The target is the PH domain of human spectrin beta chain, non-erythrocytic 1.

Target sequence: SAQMEGFLNRKHEWEAHNKKASSRSWHNVYCVINNQEMGFYKDAKTAASGIPYHSEVPVSLKEAVCEVALDYKKKKHVFKLRLNDGNEYLFQAKDDEEMNTWIQAISSAIS

Starting antibody Fv, numbered sequentially along each chain: VH: QVQLVQSGAEVKKPGSSVKVSCKASGGTLHLFRHSWVRQAPGQGLEWMGSIELLRDKTNYAQKFQGRVTITADESTSTAYMELSSLRSEDTAVYYCARMFNMALGHWGQGTLVTVSS VL: DIQMTQSPSSVSASVGDRVTITCRASQGIISYLNWYQQKPGKAPKLLIYAASLLTSGVPSRFSGSGSGTDFTLTISSLQPEDFATYYCQQYSYIITFGQGTKVEIK

Modelled complex:
Amino acid sequence: SAQMEGFLNRKHEWEAHNKKASSRSWHNVYCVINNQEMGFYKDAKTAASGIPYHSEVPVSLKEAVCEVALDYKKKKHVFKLRLNDGNEYLFQAKDDEEMNTWIQAISSAIS
Amino acid sequence: QVQLVQSGAEVKKPGSSVKVSCKASGGTLHLFRHSWVRQAPGQGLEWMGSIELLRDKTNYAQKFQGRVTITADESTSTAYMELSSLRSEDTAVYYCARMFNMALGHWGQGTLVTVSS
Amino acid sequence: DIQMTQSPSSVSASVGDRVTITCRASQGIISYLNWYQQKPGKAPKLLIYAASLLTSGVPSRFSGSGSGTDFTLTISSLQPEDFATYYCQQYSYIITFGQGTKVEIK
Repeated sequence: SAQMEGFLNRKHEWEAHNKKASSRSWHNVYCVINNQEMGFYKDAKTAASGIPYHSEVPVSLKEAVCEVALDYKKKKHVFKLRLNDGNEYLFQAKDDEEMNTWIQAISSAIS
Repeated sequence: QVQLVQSGAEVKKPGSSVKVSCKASGGTLHLFRHSWVRQAPGQGLEWMGSIELLRDKTNYAQKFQGRVTITADESTSTAYMELSSLRSEDTAVYYCARMFNMALGHWGQGTLVTVSS
Repeated sequence: DIQMTQSPSSVSASVGDRVTITCRASQGIISYLNWYQQKPGKAPKLLIYAASLLTSGVPSRFSGSGSGTDFTLTISSLQPEDFATYYCQQYSYIITFGQGTKVEIK
């Protein structure tokens, strides 16, 4: 079973270490952490069926960077996830408690 | 585990500069933000500044602005801190640390810099 | 700058005691606070991040709490290896450390 799952708003900032993502708008995405990976889905039903969000395969959290997005001022409760492959996302939780819970779950899976 | 290995102890005269290096194992320096922190004998911890090489960002504590320069060389996976116009009160152990969620998660062994006439 | 004031400056306690260290910020910092342990002659070690989240490998006798301006580090049952100086550190605006709290074994 998943180590953590639920909806977050996600913004794709970078698709490689020095290349900005082509689409950087916010989308509501169902996120699942399992076995050092994070999967993205439309909702809980598609997550259970293994139908990925826009054909996105689960991403490896190995050696990822996860931290509060202090420089991002447009929204509250935002954290950053930078993957080893250069993909970088902003995620927005509903409040600081949920944000910290997600940061902890991701950080545990990183190690 | 990541290892941060710092350059050796230095003895400096007032008015000179010191440049301390910090080599990150595994070639991961550019992926993480790194901070420099110093500790004078018998004193607490003092943050000097940080660098995020991937995004070409540096931040400095106001106390050190104008005297400290933090740089990094991705090809050698090494960060540097240079402190100029040294005074006796700059005698301290200087640490580099790799950041984890704005915390200093992994620390180098420290570099003693002694400033004496 | 945001000033961090720790209390007490030092504490002398026996093995098994509950030890509480406080840290007060000069302005609100939400939960953007970390705690470190430093033993003599060694680099500091991260214990707690985001006010209350334990770093991997840190014993469960350590806990952190608080938000806003008032924060607490608690050691529920002091062990001989907990003799050290403890520092809080905020990251709401730049980075500043508290002045430290020395825990001595009685």

Every structure and binding outcome described here is a computational prediction, not a measurement.

The first mutant, heavy L54E, leaves computed binding about the same. In CDR-H2, Leu54 rests against target Arg82. Glutamate keeps that contact and hydrogen-bonds to target His17, but the added bonds bring no clear advantage. The starting design remains the parent, the best design so far on which each mutant is built.

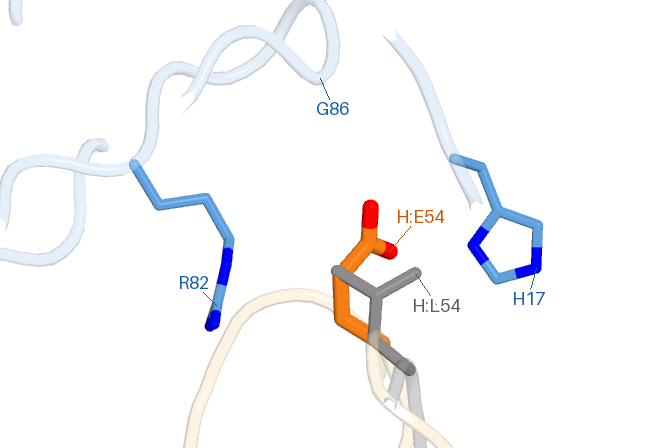
Heavy L54E near target His17, Arg82 and Gly86, with the old side chain gray, the new one orange and target residues blue. Dashes in these pictures mark polar contacts in a single prediction; a bond that most other predictions lack is treated as absent in the text.

Heavy L54T is also predicted to bind about as well as the parent. The smaller threonine still meets target Arg82 and touches His17 too, which suggests that this site does not require leucine's hydrophobic bulk. The parent is unchanged.

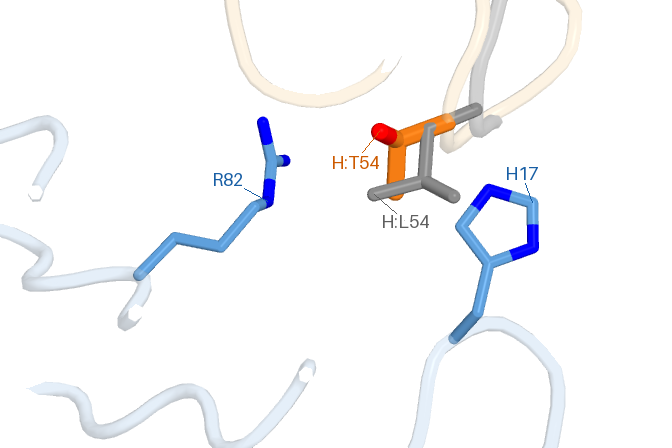
Heavy L54T beside target His17 and Arg82.

Combining heavy K57V with light S31N is expected to hurt badly. Heavy Lys57 forms a salt bridge with target Asp71, which valine cannot make, while light Ser31 only grazes target Asn100. The mutant cannot be placed reliably on the target and is dropped. The missing charge is a plausible cause, though neither mutation is tested alone.

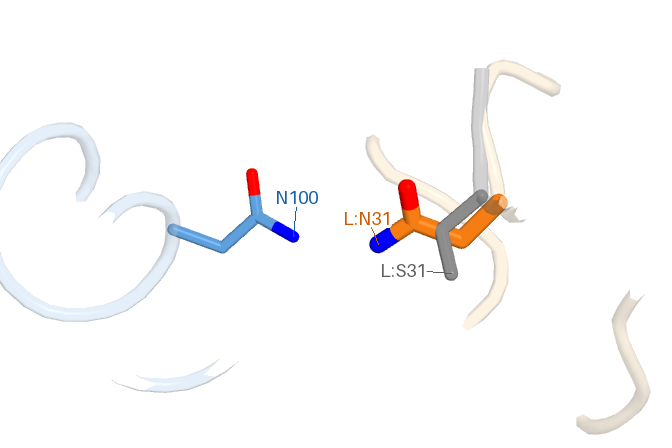
Light S31N beside target Asn100.

With heavy L29F and L31M, both in CDR-H1, computed binding goes up. Leu31 touches target Asn84 and makes a backbone hydrogen bond to target Arg82. The longer, flexible methionine keeps both and also reaches target Val65 and Leu83, while nearby heavy Thr28 gains hydrogen bonds to target Glu63 and Asn84. Position 29 has no lasting target contact before or after, but it could shape the loop, so the credit belongs to the pair. This mutant becomes the parent.

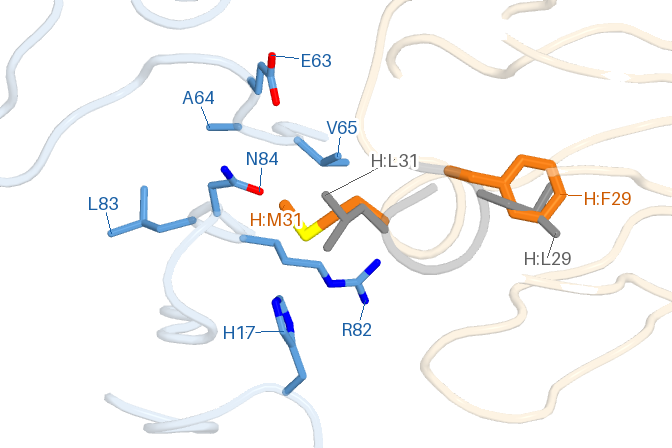
Heavy L31M and L29F, with target residues including Val65, Arg82, Leu83 and Asn84.

Light A50Y is predicted to diminish binding sharply. Ala50, in CDR-L2, just brushes target Asn100. The mutant yields no dependable model of the complex, so one can only infer that a tyrosine ring is too large here. Alanine stays.

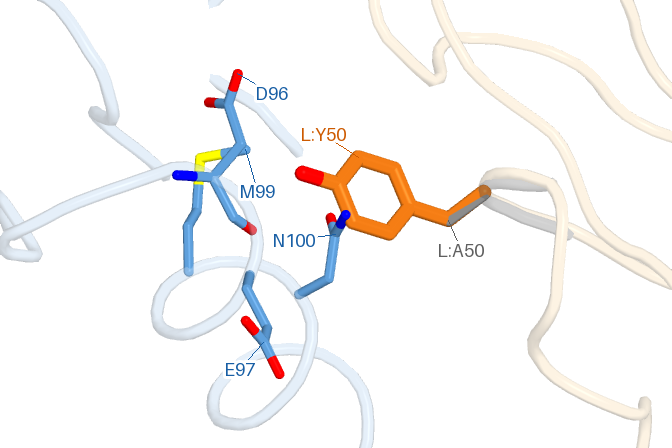
Light A50Y laid onto the parent's pose, near target Asp96, Glu97, Met99 and Asn100.

The mutant carrying heavy M31R and light L53S is predicted to bind far worse. Arginine gains a salt bridge with target Glu63 but gives up methionine's contacts with target Val65 and Leu83. Serine trades leucine's packing against target Asn100 and Gln104 for a hydrogen bond to Gln104. Heavy Asn101 also loses its bond to the backbone of target Val68. The new polar contacts seem a poor exchange, and neither mutation is kept.

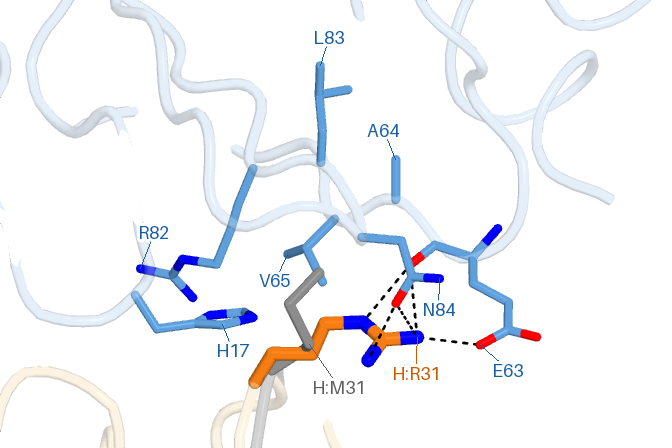
Heavy M31R among target residues including Glu63, Val65, Leu83 and Asn84.

Computed binding goes down steeply with heavy E52M and R55S. In the parent, these CDR-H2 residues form salt bridges, Glu52 with target Arg82 and Arg55 with target Glu88, and Arg55 also lies against target Trp14. Neutral replacements cannot preserve the charge pairing, which may explain why no reliable binding arrangement emerges. Both are discarded.

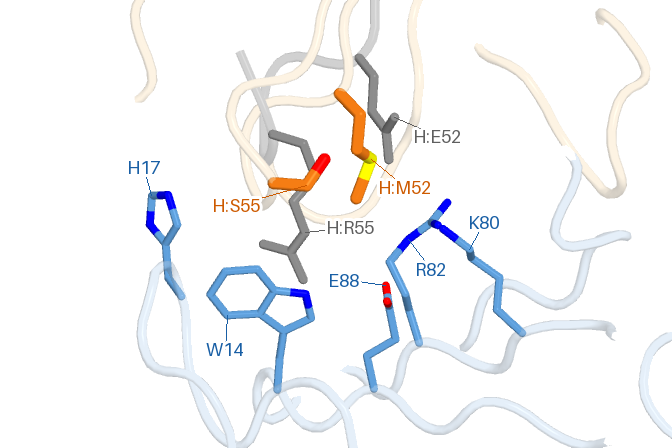
Heavy R55S and E52M near target Trp14, His17, Lys80, Arg82 and Glu88.

Heavy L54W makes little difference to predicted binding. Leucine in the current parent touches target His17 and Arg82, whereas tryptophan keeps only Arg82. The site appears to accept extra bulk without rewarding it, and the parent stands.

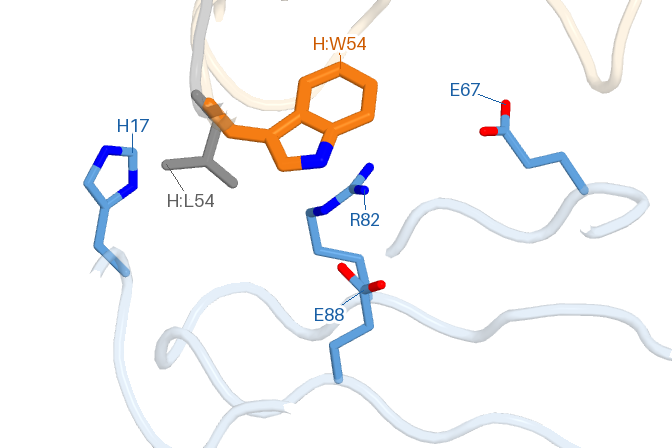
Heavy L54W near target His17, Glu67, Arg82 and Glu88.

Heavy F32M is expected to hurt greatly. Phe32 sits against target Val65, but methionine finds no stable contact, and neighboring heavy Met31 loses its backbone bond to target Arg82 and its contact with Leu83. The rigid ring probably both covers the valine and supports CDR-H1. Phenylalanine is retained.

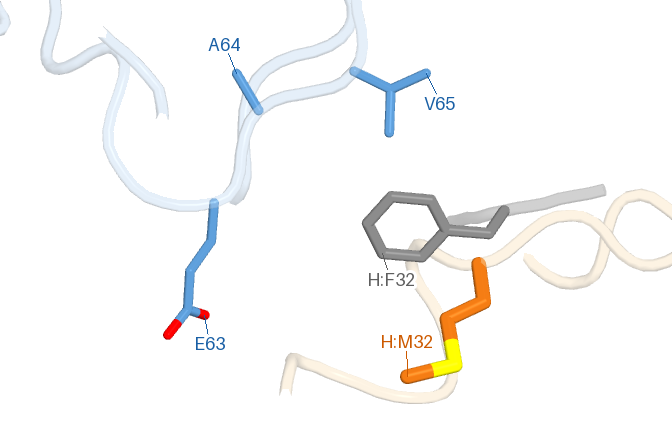
Heavy F32M beside target Glu63, Ala64 and Val65.

Together, heavy F32W and F100H are predicted to diminish binding severely. Tryptophan still meets target Val65, while in CDR-H3 histidine only skims target Cys66 and Ser107, the latter a firm contact for Phe100. An oversized ring at 32 or a smaller, more polar one at 100 could be responsible. The pair is set aside.

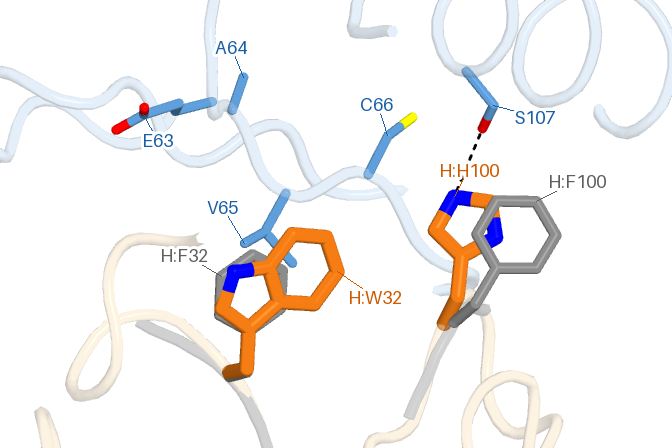
Heavy F32W and F100H, with target residues including Val65, Cys66 and Ser107.

Heavy N101I is predicted to bind far worse than the parent. Asn101 touches target Glu67 and Ile103 and hydrogen-bonds to the backbone of target Val68. Isoleucine's branched, nonpolar side chain cannot form hydrogen bonds, a likely reason for the loss, although the modelled complex is too uncertain to confirm it. Asparagine stays.

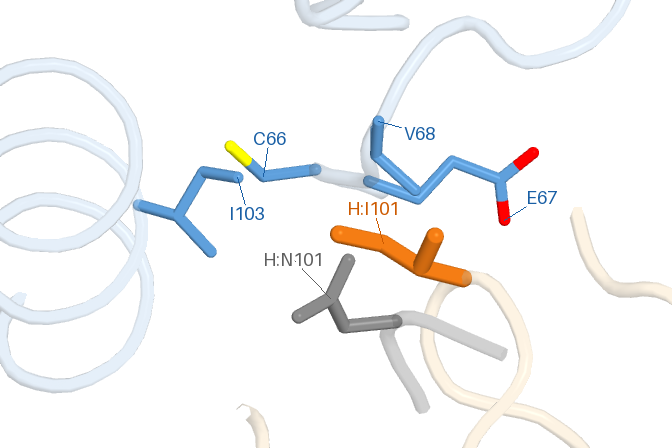
Heavy N101I laid onto the parent's pose, near target Cys66, Glu67, Val68 and Ile103.

Computed binding holds roughly steady with heavy T28S. Serine preserves the hydroxyl group and the hydrogen bonds to target Glu63 and Asn84, so threonine's methyl group seems dispensable. The mutation is not carried forward.

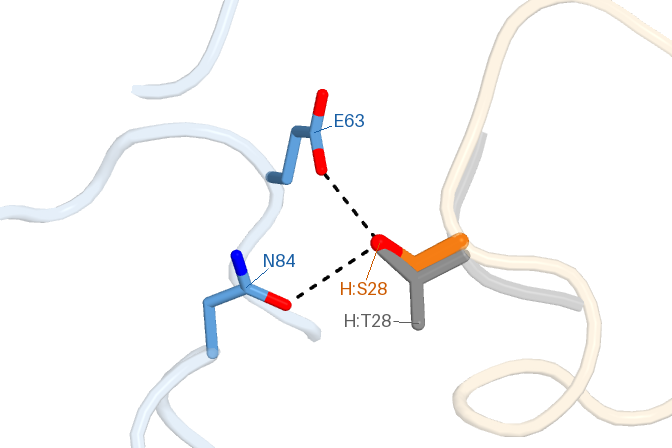
Heavy T28S beside target Glu63 and Asn84.

Pairing heavy R33N with light Y32L is expected to hurt a great deal. Heavy Arg33 forms a salt bridge with target Glu67, whereas asparagine hardly reaches the target. Light Tyr32 covers target Val68 and Leu70, and leucine keeps only Val68 as the antibody shifts position. The lost bridge may matter, but this mutant cannot separate the effects. The parent is unchanged.

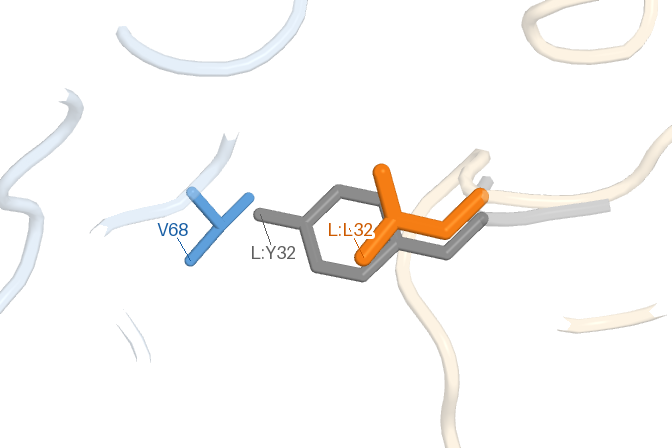
Light Y32L near target Val68, with the parent laid onto the mutant's pose.

Heavy L54E, now made in the parent carrying heavy Phe29 and Met31, is predicted to boost binding. Glutamate preserves leucine's contacts with target His17 and Arg82 and adds hydrogen bonding to His17. An acidic group plausibly suits these neighbors. Yet the same contacts bring no gain in the starting design, so they do not fully explain the result: a mutation's value can depend on its background. Glu54 joins the parent.

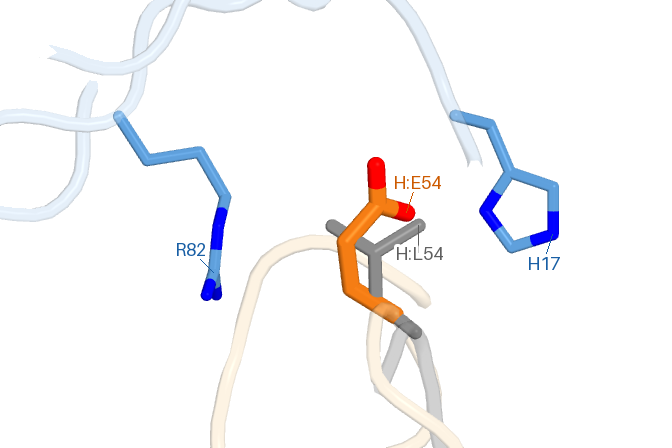
Heavy L54E beside target His17 and Arg82.

Computed binding goes up with light Y32L and Y49F. The antibody shifts, and light residue 32 leaves target Val68 and Leu70 for Asn100 and Gln104. In the framework, Tyr49 only grazes target Gln104, whereas phenylalanine, lacking the hydroxyl, settles against target Ser107. Heavy Asn101 gains a hydrogen bond to the backbone of target Cys66, though heavy Met31 loses touch with target Val65. The benefit may come from the new seating as a whole. Since light Y32L fares very differently alongside heavy R33N, it cannot be called helpful by itself. Both mutations are kept.

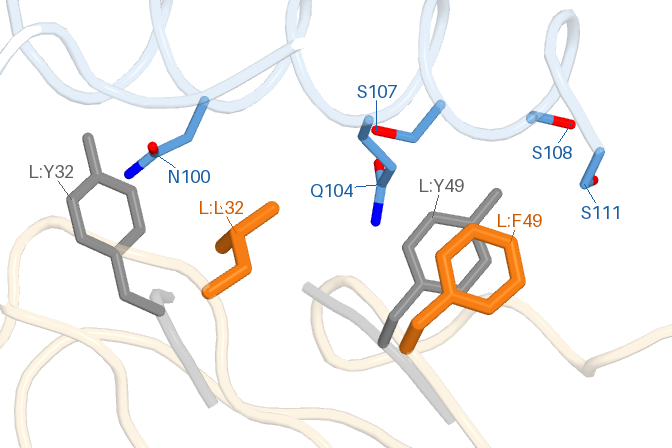
Light Y32L and Y49F near target Asn100, Gln104 and Ser107, with the previous parent laid onto the new pose.

The mutant with heavy F32I and light L32F is predicted to bind far worse. Heavy Phe32 touches target Glu63 and Val65, and isoleucine holds neither. The light-chain phenylalanine meets target Val68, Leu70 and Met99 in place of Asn100 and Gln104, and heavy Asn101 loses its bond to target Cys66. The result echoes heavy F32M, although the light mutation may contribute. Neither is adopted.

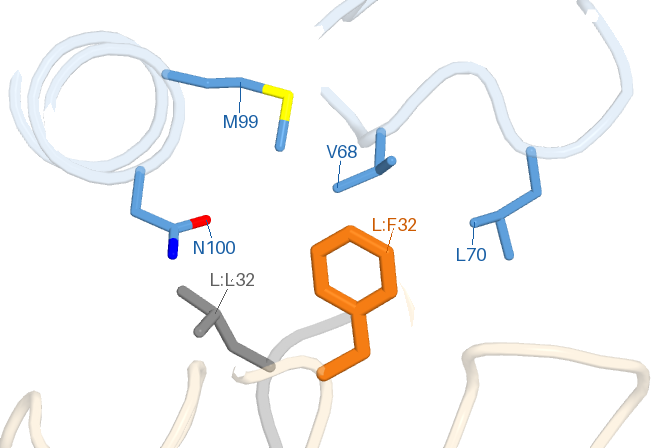
Light L32F near target Val68, Leu70, Met99 and Asn100, with the parent laid onto the mutant's pose.

The best design overall carries heavy L29F, L31M and L54E with light Y32L and Y49F. It is predicted to bind far better than the start, and its interface is modelled with confidence.

Final sequence: VH: QVQLVQSGAEVKKPGSSVKVSCKASGGTFHMFRHSWVRQAPGQGLEWMGSIELERDKTNYAQKFQGRVTITADESTSTAYMELSSLRSEDTAVYYCARMFNMALGHWGQGTLVTVSS VL: DIQMTQSPSSVSASVGDRVTITCRASQGIISLLNWYQQKPGKAPKLLIFAASLLTSGVPSRFSGSGSGTDFTLTISSLQPEDFATYYCQQYSYIITFGQGTKVEIK

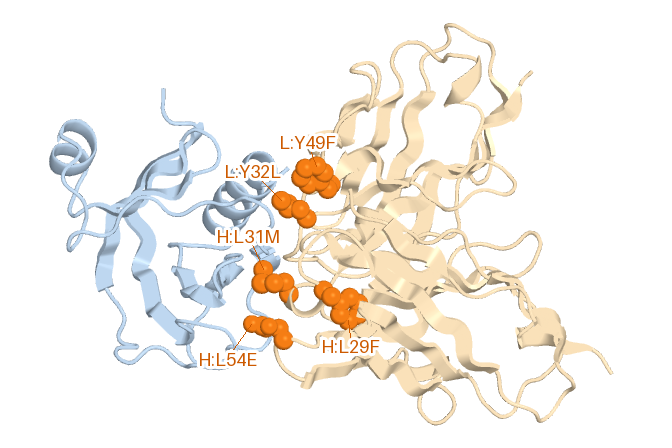
The final complex, with the target pale blue, the antibody pale orange and side chains that differ from the start as orange spheres.

Against this target, the predictions favor complementary charges: heavy Arg33, Glu52, Arg55 and Lys57 facing target Glu67, Arg82, Glu88 and Asp71, respectively, although each is changed only alongside another residue. Beside these, they favor hydrophobic packing, with heavy Met31 along target Arg82 to Asn84 and heavy Phe32 on target Val65. In CDR-H3, the preferred residues are Phe100, which finally rests on target Ile110, and a polar Asn101 able to bond to the target backbone. Heavy position 54 tolerates varied side chains, with glutamate beside target His17 favored once Phe29 and Met31 are present, and heavy position 28 accepts serine or threonine.

On the light chain, the predictions favor a small Ala50 and nonpolar Leu32, Phe49 and Leu53 along the target helix from Asn100 to Ser108. They argue against neutralizing the salt bridges, replacing heavy Phe32, putting isoleucine at heavy 101 or a large ring at light 50, and trading the packing at heavy 31 and light 53 together for polar contacts.